# Tuning a minibinder against a Vgr related protein

The target is a Vgr related protein from Sphingomonadales.

Target sequence: MAQTSPSRPLTEAERTLSASMFGKAIEYDAVKLHRKKWFPFQPVNSLMAPTGGIWFHPKGPYWHEDFGQAPLKLQALFLHEMTHVWQYQSGIFLPLRRHPFCRYHYSLKPGWPLKRYGIEQQAEIVRHIFLLRKGLPVPGAPALGSYEAILPFSSP

Starting binder: MFFRFDDKEEMREYLRKTEDYLEDLRKNGQKSPNFPYEDDLGEEFKAFLAFMKTNLRAFEDYLEDNPDDDDDDDEEFIRRIRFYLRIL

Backbone model:
Amino acid sequence: MAQTSPSRPLTEAERTLSASMFGKAIEYDAVKLHRKKWFPFQPVNSLMAPTGGIWFHPKGPYWHEDFGQAPLKLQALFLHEMTHVWQYQSGIFLPLRRHPFCRYHYSLKPGWPLKRYGIEQQAEIVRHIFLLRKGLPVPGAPALGSYEAILPFSSP
Amino acid sequence: MFFRFDDKEEMREYLRKTEDYLEDLRKNGQKSPNFPYEDDLGEEFKAFLAFMKTNLRAFEDYLEDNPDDDDDDDEEFIRRIRFYLRIL
């Protein structure tokens, strides 16, 4: 019991889910999910993906044993955090590059690629695209067609 | 997802908790029950310190831009956290 690791690799279904969005842009074997706080006072309703893994508050509502089998809204949240995994693997040192007052809300700008948006805006765009592709409403979001050509990810 | 502060008081509270944590680590090192990292090279801890330096700088910038909100306790508090970040 005391030797049970709070950390695990991605499941097969989580890899399939993530590849449907990011394709080959992520090295999936390098990703660990931790049912553990990244620091002692991490808010209970938070997830952190600062260094290529994802850290879940153990008393929070977001841990799932297999996000590939989770409800769609939780899958979307998982893909939001996988966007930070992608950013980190792309060479962005998130602990220094993410401003603590950074914006999540975005307005789509014609011709802007994903990387031109802020760090958290990029993850929200990915999350919203996923939900819209699944036919779920995203209040305030433009229609799915407005996101055309934003994502830099190769199709699998 | 990184958390986002809603206002100065929330940021001050997190920084105060940071000070308590850094003092715990100064006293106890990796033996602290609150030290969550297992990596041999301390890369996660270095990332955490970088994260806190970013938060401290943002708080300093906020106070510089909002002098009506700056007080003496904030300046002393910032100096203490900066000291911990330098020695750890």

All structures and binding effects described here are computed predictions, not laboratory measurements.

## 1. F3L and T18A

Q: The binder's loop residue Phe3 rests against target Phe39, Pro43 and Met48, while its Thr18, in helix 1, grazes target Phe41. Do F3L and T18A affect binding at all?

A: Yes, they strengthen predicted binding. Leu3 keeps target Pro43 and a backbone hydrogen bond to Arg98, and binder Ala18 and Phe48 now meet target Phe41. Smaller side chains may let that ring settle closer. This mutant becomes the parent sequence, which later mutants build on until one improves on it.

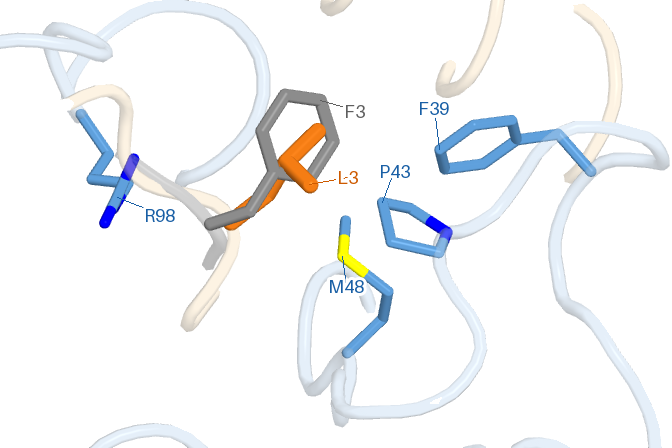
F3L beside target Phe39, Pro43, Met48 and Arg98, with the old side chain gray, the new one orange and target residues blue. Dashes in these pictures mark polar contacts in a single prediction; the discussion ignores those that don't recur across predictions.

## 2. P36E and F51L

Q: The binder's loop residue Pro36 makes a backbone hydrogen bond to target Lys36. Its Phe51, in helix 2, touches target Trp38, Phe39, Met48 and Pro95. Do P36E and F51L damage the interface?

A: Yes, predicted binding suffers. Glu36 preserves the bond, but Leu51 reaches only Pro95, probably underfilling this hydrophobic patch. The parent sequence stays.

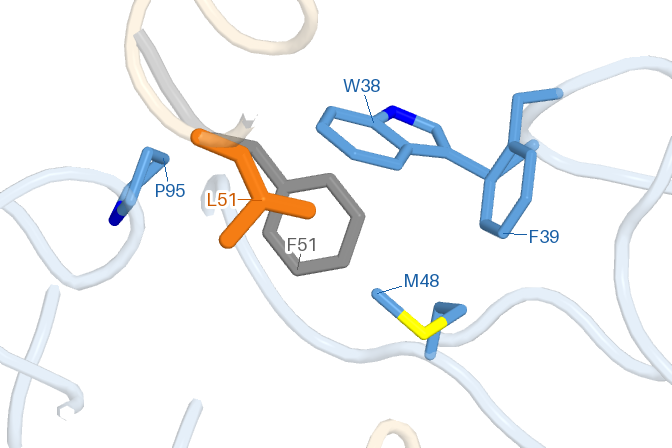
F51L with target Trp38, Phe39, Met48 and Pro95.

## 3. F2V and Y37L

Q: In the binder's loops, Phe2 touches target Leu47, Ala49, His80, Glu81 and His84, and Tyr37 leans on target Trp38, hydrogen-bonding to its backbone. Do F2V and Y37L help or harm?

A: Neither, really: predicted binding is about the same, and neither is kept. Leu37 loses steady contact, while Val2 meets target Ser46, Leu47 and Tyr62. New contacts, including binder Glu44 against target Trp55, may offset the loss.

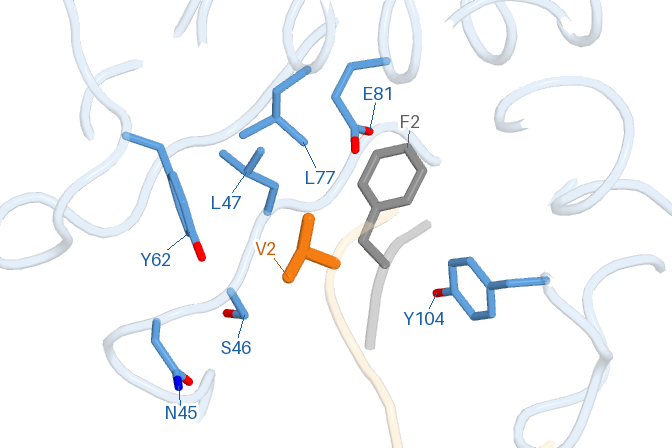
F2V with target residues including Ser46, Leu47 and Tyr62.

## 4. F2Y and A58F

Q: Binder Phe2 has the same neighbors as before, and Ala58, in helix 2, touches target His99, Pro100 and Phe101. What affinity change is expected from F2Y and A58F?

A: A predicted decrease. Tyr2 trades target Ala49, Glu81 and His84 for Leu77 and Tyr104, and Phe58 loses Phe101. A ring may be too bulky at position 58, though either mutation could be responsible.

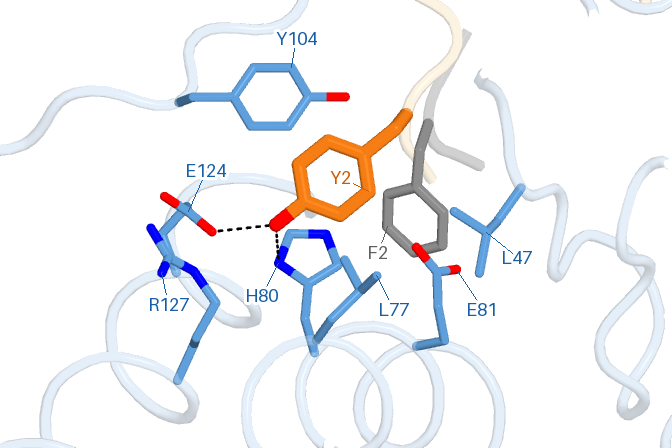
F2Y with target residues including Leu47, Leu77, His80 and Tyr104.

## 5. Y14F and E43S

Q: Binder Tyr14, in helix 1, lies against target Phe39 and Phe41. Binder Glu43, in helix 2, has no lasting target contact. Do Y14F and E43S do anything to binding?

A: Yes, modelled binding strengthens, and both join the parent sequence. The contacts are unchanged and do not explain why. Shedding a hydroxyl may suit the two nonpolar target rings, but E43S could also contribute.

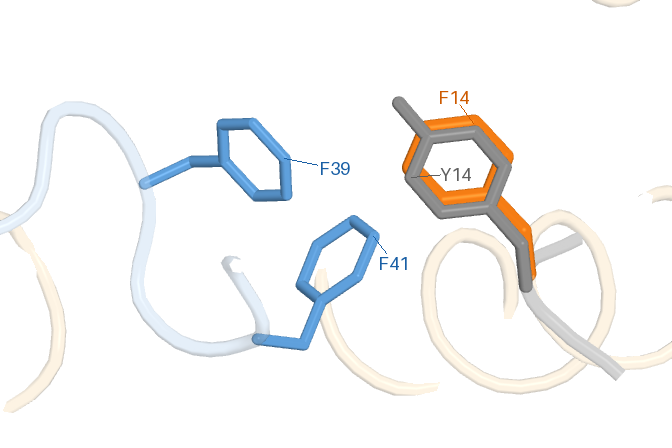
Y14F beside target Phe39 and Phe41.

## 6. D40M and N55H

Q: The binder's loop residue Asp40 has no regular target partner, and its Asn55, in helix 2, touches target Pro100. Would D40M and N55H damage the interface?

A: No, binding is predicted to benefit, and both are carried forward. Met40 stays unengaged and His55 keeps Pro100, perhaps favoring a ring-against-ring fit. Binder Thr54 also reaches that proline, and binder Pro36 meets target Pro40. Neither mutation can take sole credit.

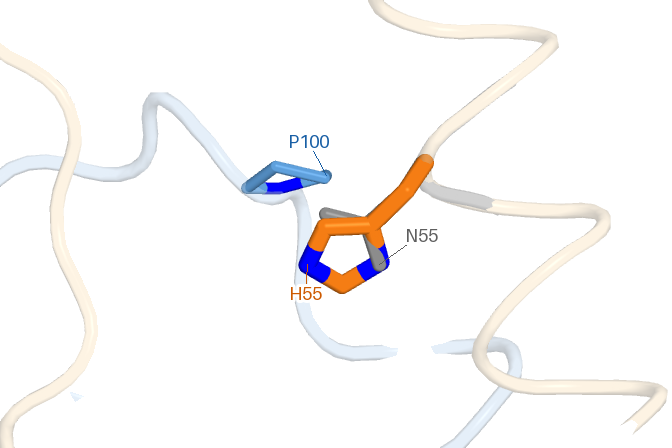
N55H beside target Pro100.

## 7. A47P and T54N

Q: In binder helix 2, Ala47 touches target Trp38 and Phe93, while Thr54 touches target Pro100 and hydrogen-bonds to the Pro95 backbone. Plainly, do A47P and T54N help or harm?

A: They harm predicted binding. Pro47 trades Trp38 for target Thr51, and Asn54 loses Pro100 while adding a bond to the target's Arg98 backbone. Proline may distort the helix, outweighing that extra bond.

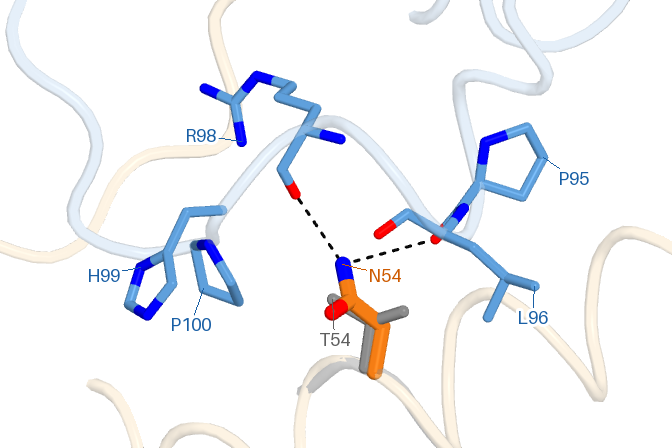
T54N with target Pro95, Leu96, Arg98, His99 and Pro100.

## 8. K31I and D65A

Q: Neither binder Lys31, in a loop, nor Asp65, in helix 2, consistently touches the target. How should K31I and D65A change affinity?

A: Computed affinity falls. Neither new residue engages the target, yet binder Asn34 and Pro36 leave target Pro40, and binder Tyr37 loses its hydrogen bond. Any effect of removing these charges appears indirect.

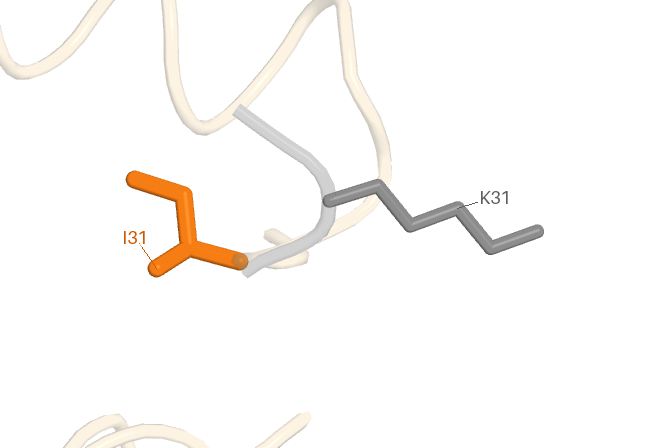
K31I, with the old binder laid onto the new pose and no target residue close enough to draw.

## 9. F5Y and E44N

Q: The binder's loop residue Phe5 covers target Pro100 and Phe101. Its Glu44, in helix 2, hydrogen-bonds to target Trp38 and Thr51 and touches Trp55. Do F5Y and E44N alter binding at all?

A: Yes, predicted binding is far weaker. Tyr5 keeps both partners, but Asn44 loses both hydrogen bonds, and binder Tyr37 leaves Trp38. The shorter, uncharged asparagine is the likelier cause, although it is not tested alone.

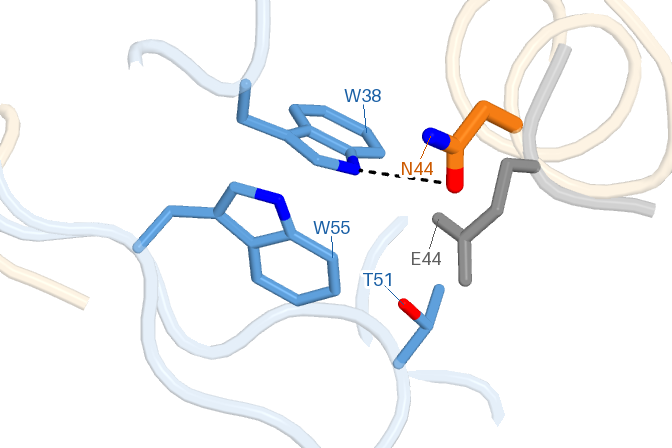
E44N with target Trp38, Thr51 and Trp55.

## 10. Q30T and F51M

Q: The binder's loop residue Gln30 lacks a stable target contact, while its Phe51 sits among target Trp38, Phe39, Met48 and Pro95. Do Q30T and F51M damage the interface?

A: Yes, binding is expected to suffer. Thr30 remains unengaged, and Met51 misses target Met48. As with leucine, the substitute seems unable to span the patch that phenylalanine covers.

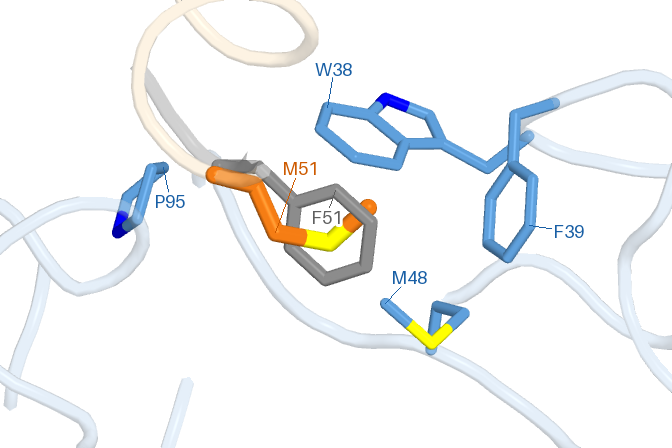
F51M among target Trp38, Phe39, Met48 and Pro95.

## 11. A50V and H55I

Q: In binder helix 2, Ala50 faces target Phe93 and Leu96, and His55 faces target Pro100. Do A50V and H55I help or harm?

A: They harm modelled binding, although Val50 adds target Pro95 and Ile55 keeps Pro100. The loop contacts lost in mutant 8 vanish again. Both new side chains branch near the backbone, which may fit this helix poorly.

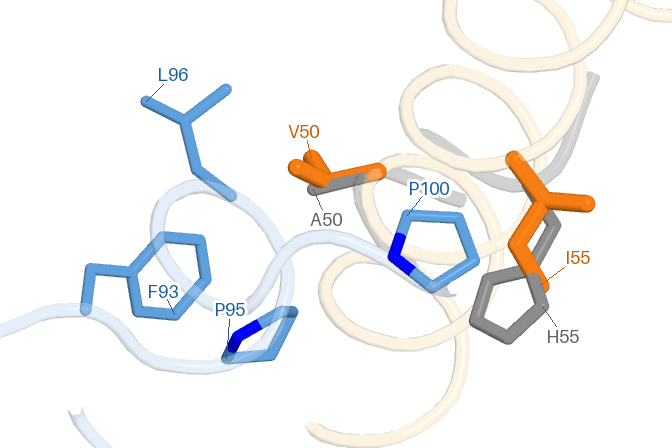
A50V and H55I with target Phe93, Pro95, Leu96 and Pro100.

## 12. F5A and A50S

Q: Binder Phe5 meets target Pro100 and Phe101, and binder Ala50 meets target Phe93 and Leu96. What is the expected affinity change for F5A with A50S?

A: A predicted decrease. Ala5 only brushes its partners, while Ser50 keeps both. Losing the ring, placing a hydroxyl against a nonpolar surface, or both may account for it.

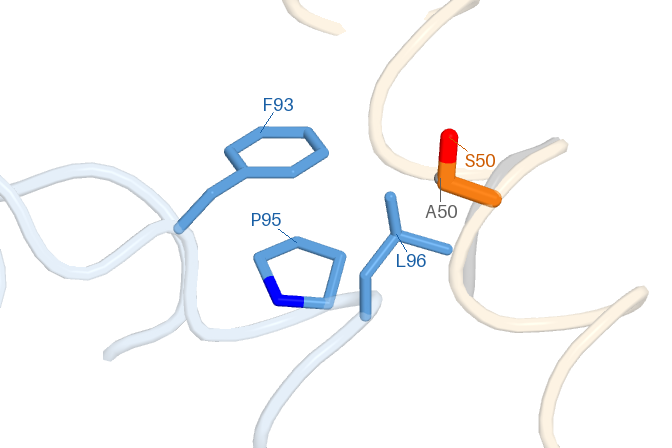
A50S beside target Phe93, Pro95 and Leu96.

## 13. M1N and F48I

Q: The binder's N-terminal Met1 nestles among target Met48, Ala49, Pro50, His84, Leu94 and Arg98, with backbone hydrogen bonds to His80, Glu81, His84, Tyr104 and Glu120. Binder Phe48, in helix 2, touches target Trp38, Phe39 and Phe41. Do M1N and F48I affect binding?

A: Yes, they weaken it in the prediction. Asn1 bonds to target Leu47, His80 and Glu81 but gives up methionine's packing partners, and Ile48 loses Phe41. Both plausibly sacrifice hydrophobic burial.

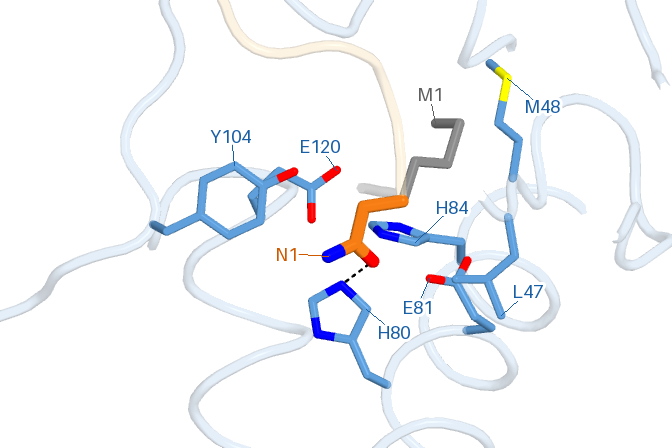
M1N with target residues including Leu47, His80, Glu81 and Tyr104.

## 14. F5W and E44D

Q: Binder Phe5 touches target Pro100 and Phe101, and binder Glu44 engages target Trp38, Thr51 and Trp55. Would F5W and E44D damage the interface?

A: Yes, computed binding suffers. Trp5 retains only Pro100, and Asp44 only the Thr51 bond. Aspartate preserves the charge, so reach probably matters at position 44, though the larger ring at position 5 may also cost something.

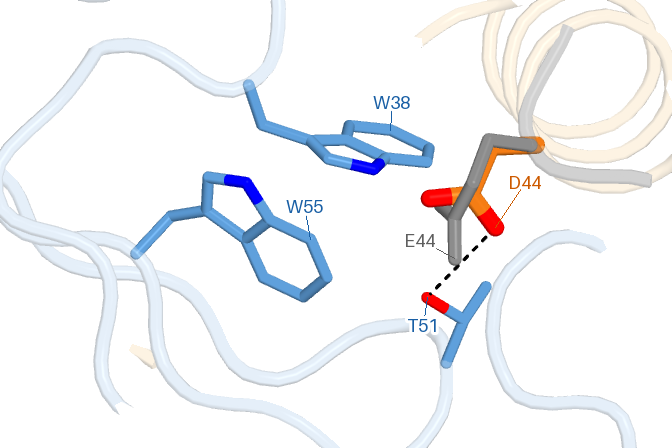
E44D beside target Trp38, Thr51 and Trp55.

## 15. M1I and M52W

Q: Binder Met1 fills the pocket around target Met48, Pro50, His84 and Leu94, while binder Met52, in helix 2, skims target Phe41. Do M1I and M52W help or harm?

A: They harm predicted binding greatly. Trp52 settles against target Phe39 and Phe41, but Ile1 loses most of methionine's packing and its bonds to target His80, Glu81, His84 and Glu120. A branched side chain may not fit this pocket, though tryptophan's bulk could contribute.

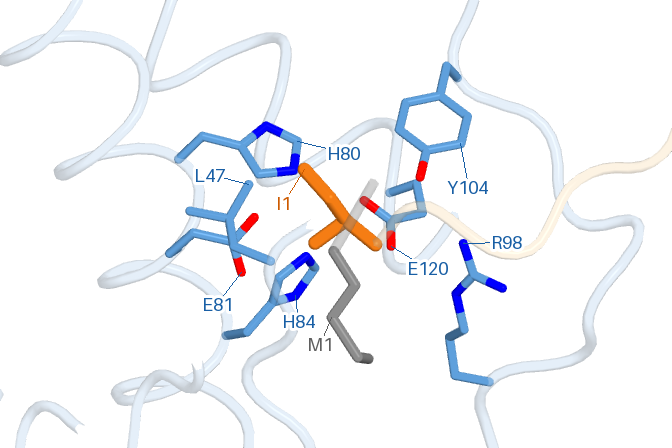
M1I with target residues including Leu47, His84, Arg98, Tyr104 and Glu120.

## What the predictions favor

The best design is mutant 6, which carries F3L, T18A, Y14F, E43S, D40M and N55H. It is predicted to bind far better than the start, with a confidently modelled interface.

Its sequence: MFLRFDDKEEMREFLRKAEDYLEDLRKNGQKSPNFPYEDMLGSEFKAFLAFMKTHLRAFEDYLEDNPDDDDDDDEEFIRRIRFYLRIL

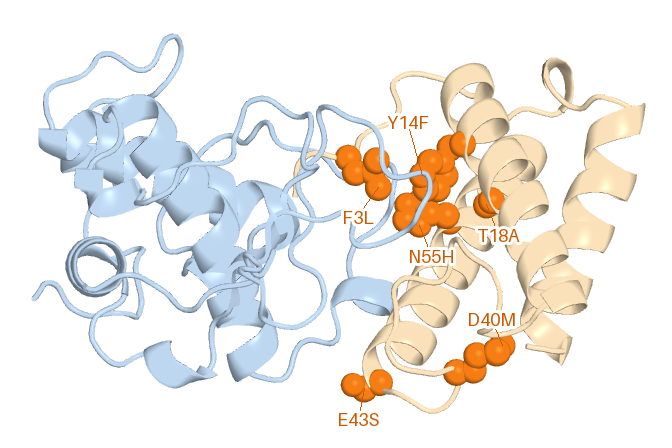
The whole final complex, with the target pale blue, the binder pale orange and side chains that differ from the start as orange spheres.

Because the mutations come in pairs, preferences at single positions are inferences. The predictions favor a flexible, unbranched Met1 in the pocket by target His84, and a long, acidic Glu44 reaching target Trp38 and Thr51. They favor phenylalanines at binder positions 14, 48 and 51 against the target's aromatic Trp38, Phe39 and Phe41 loop, with the smaller binder residues Leu3 and Ala18 nearby. Target Pro100 suits binder Phe5 and His55, and alanine suits binder positions 47, 50 and 58, where helix 2 lies against the target.

The predictions disfavor shortening Glu44, making position 1 polar or branched, replacing the phenylalanines at 5, 48 and 51, and putting proline or bulkier side chains in place of those helix 2 alanines.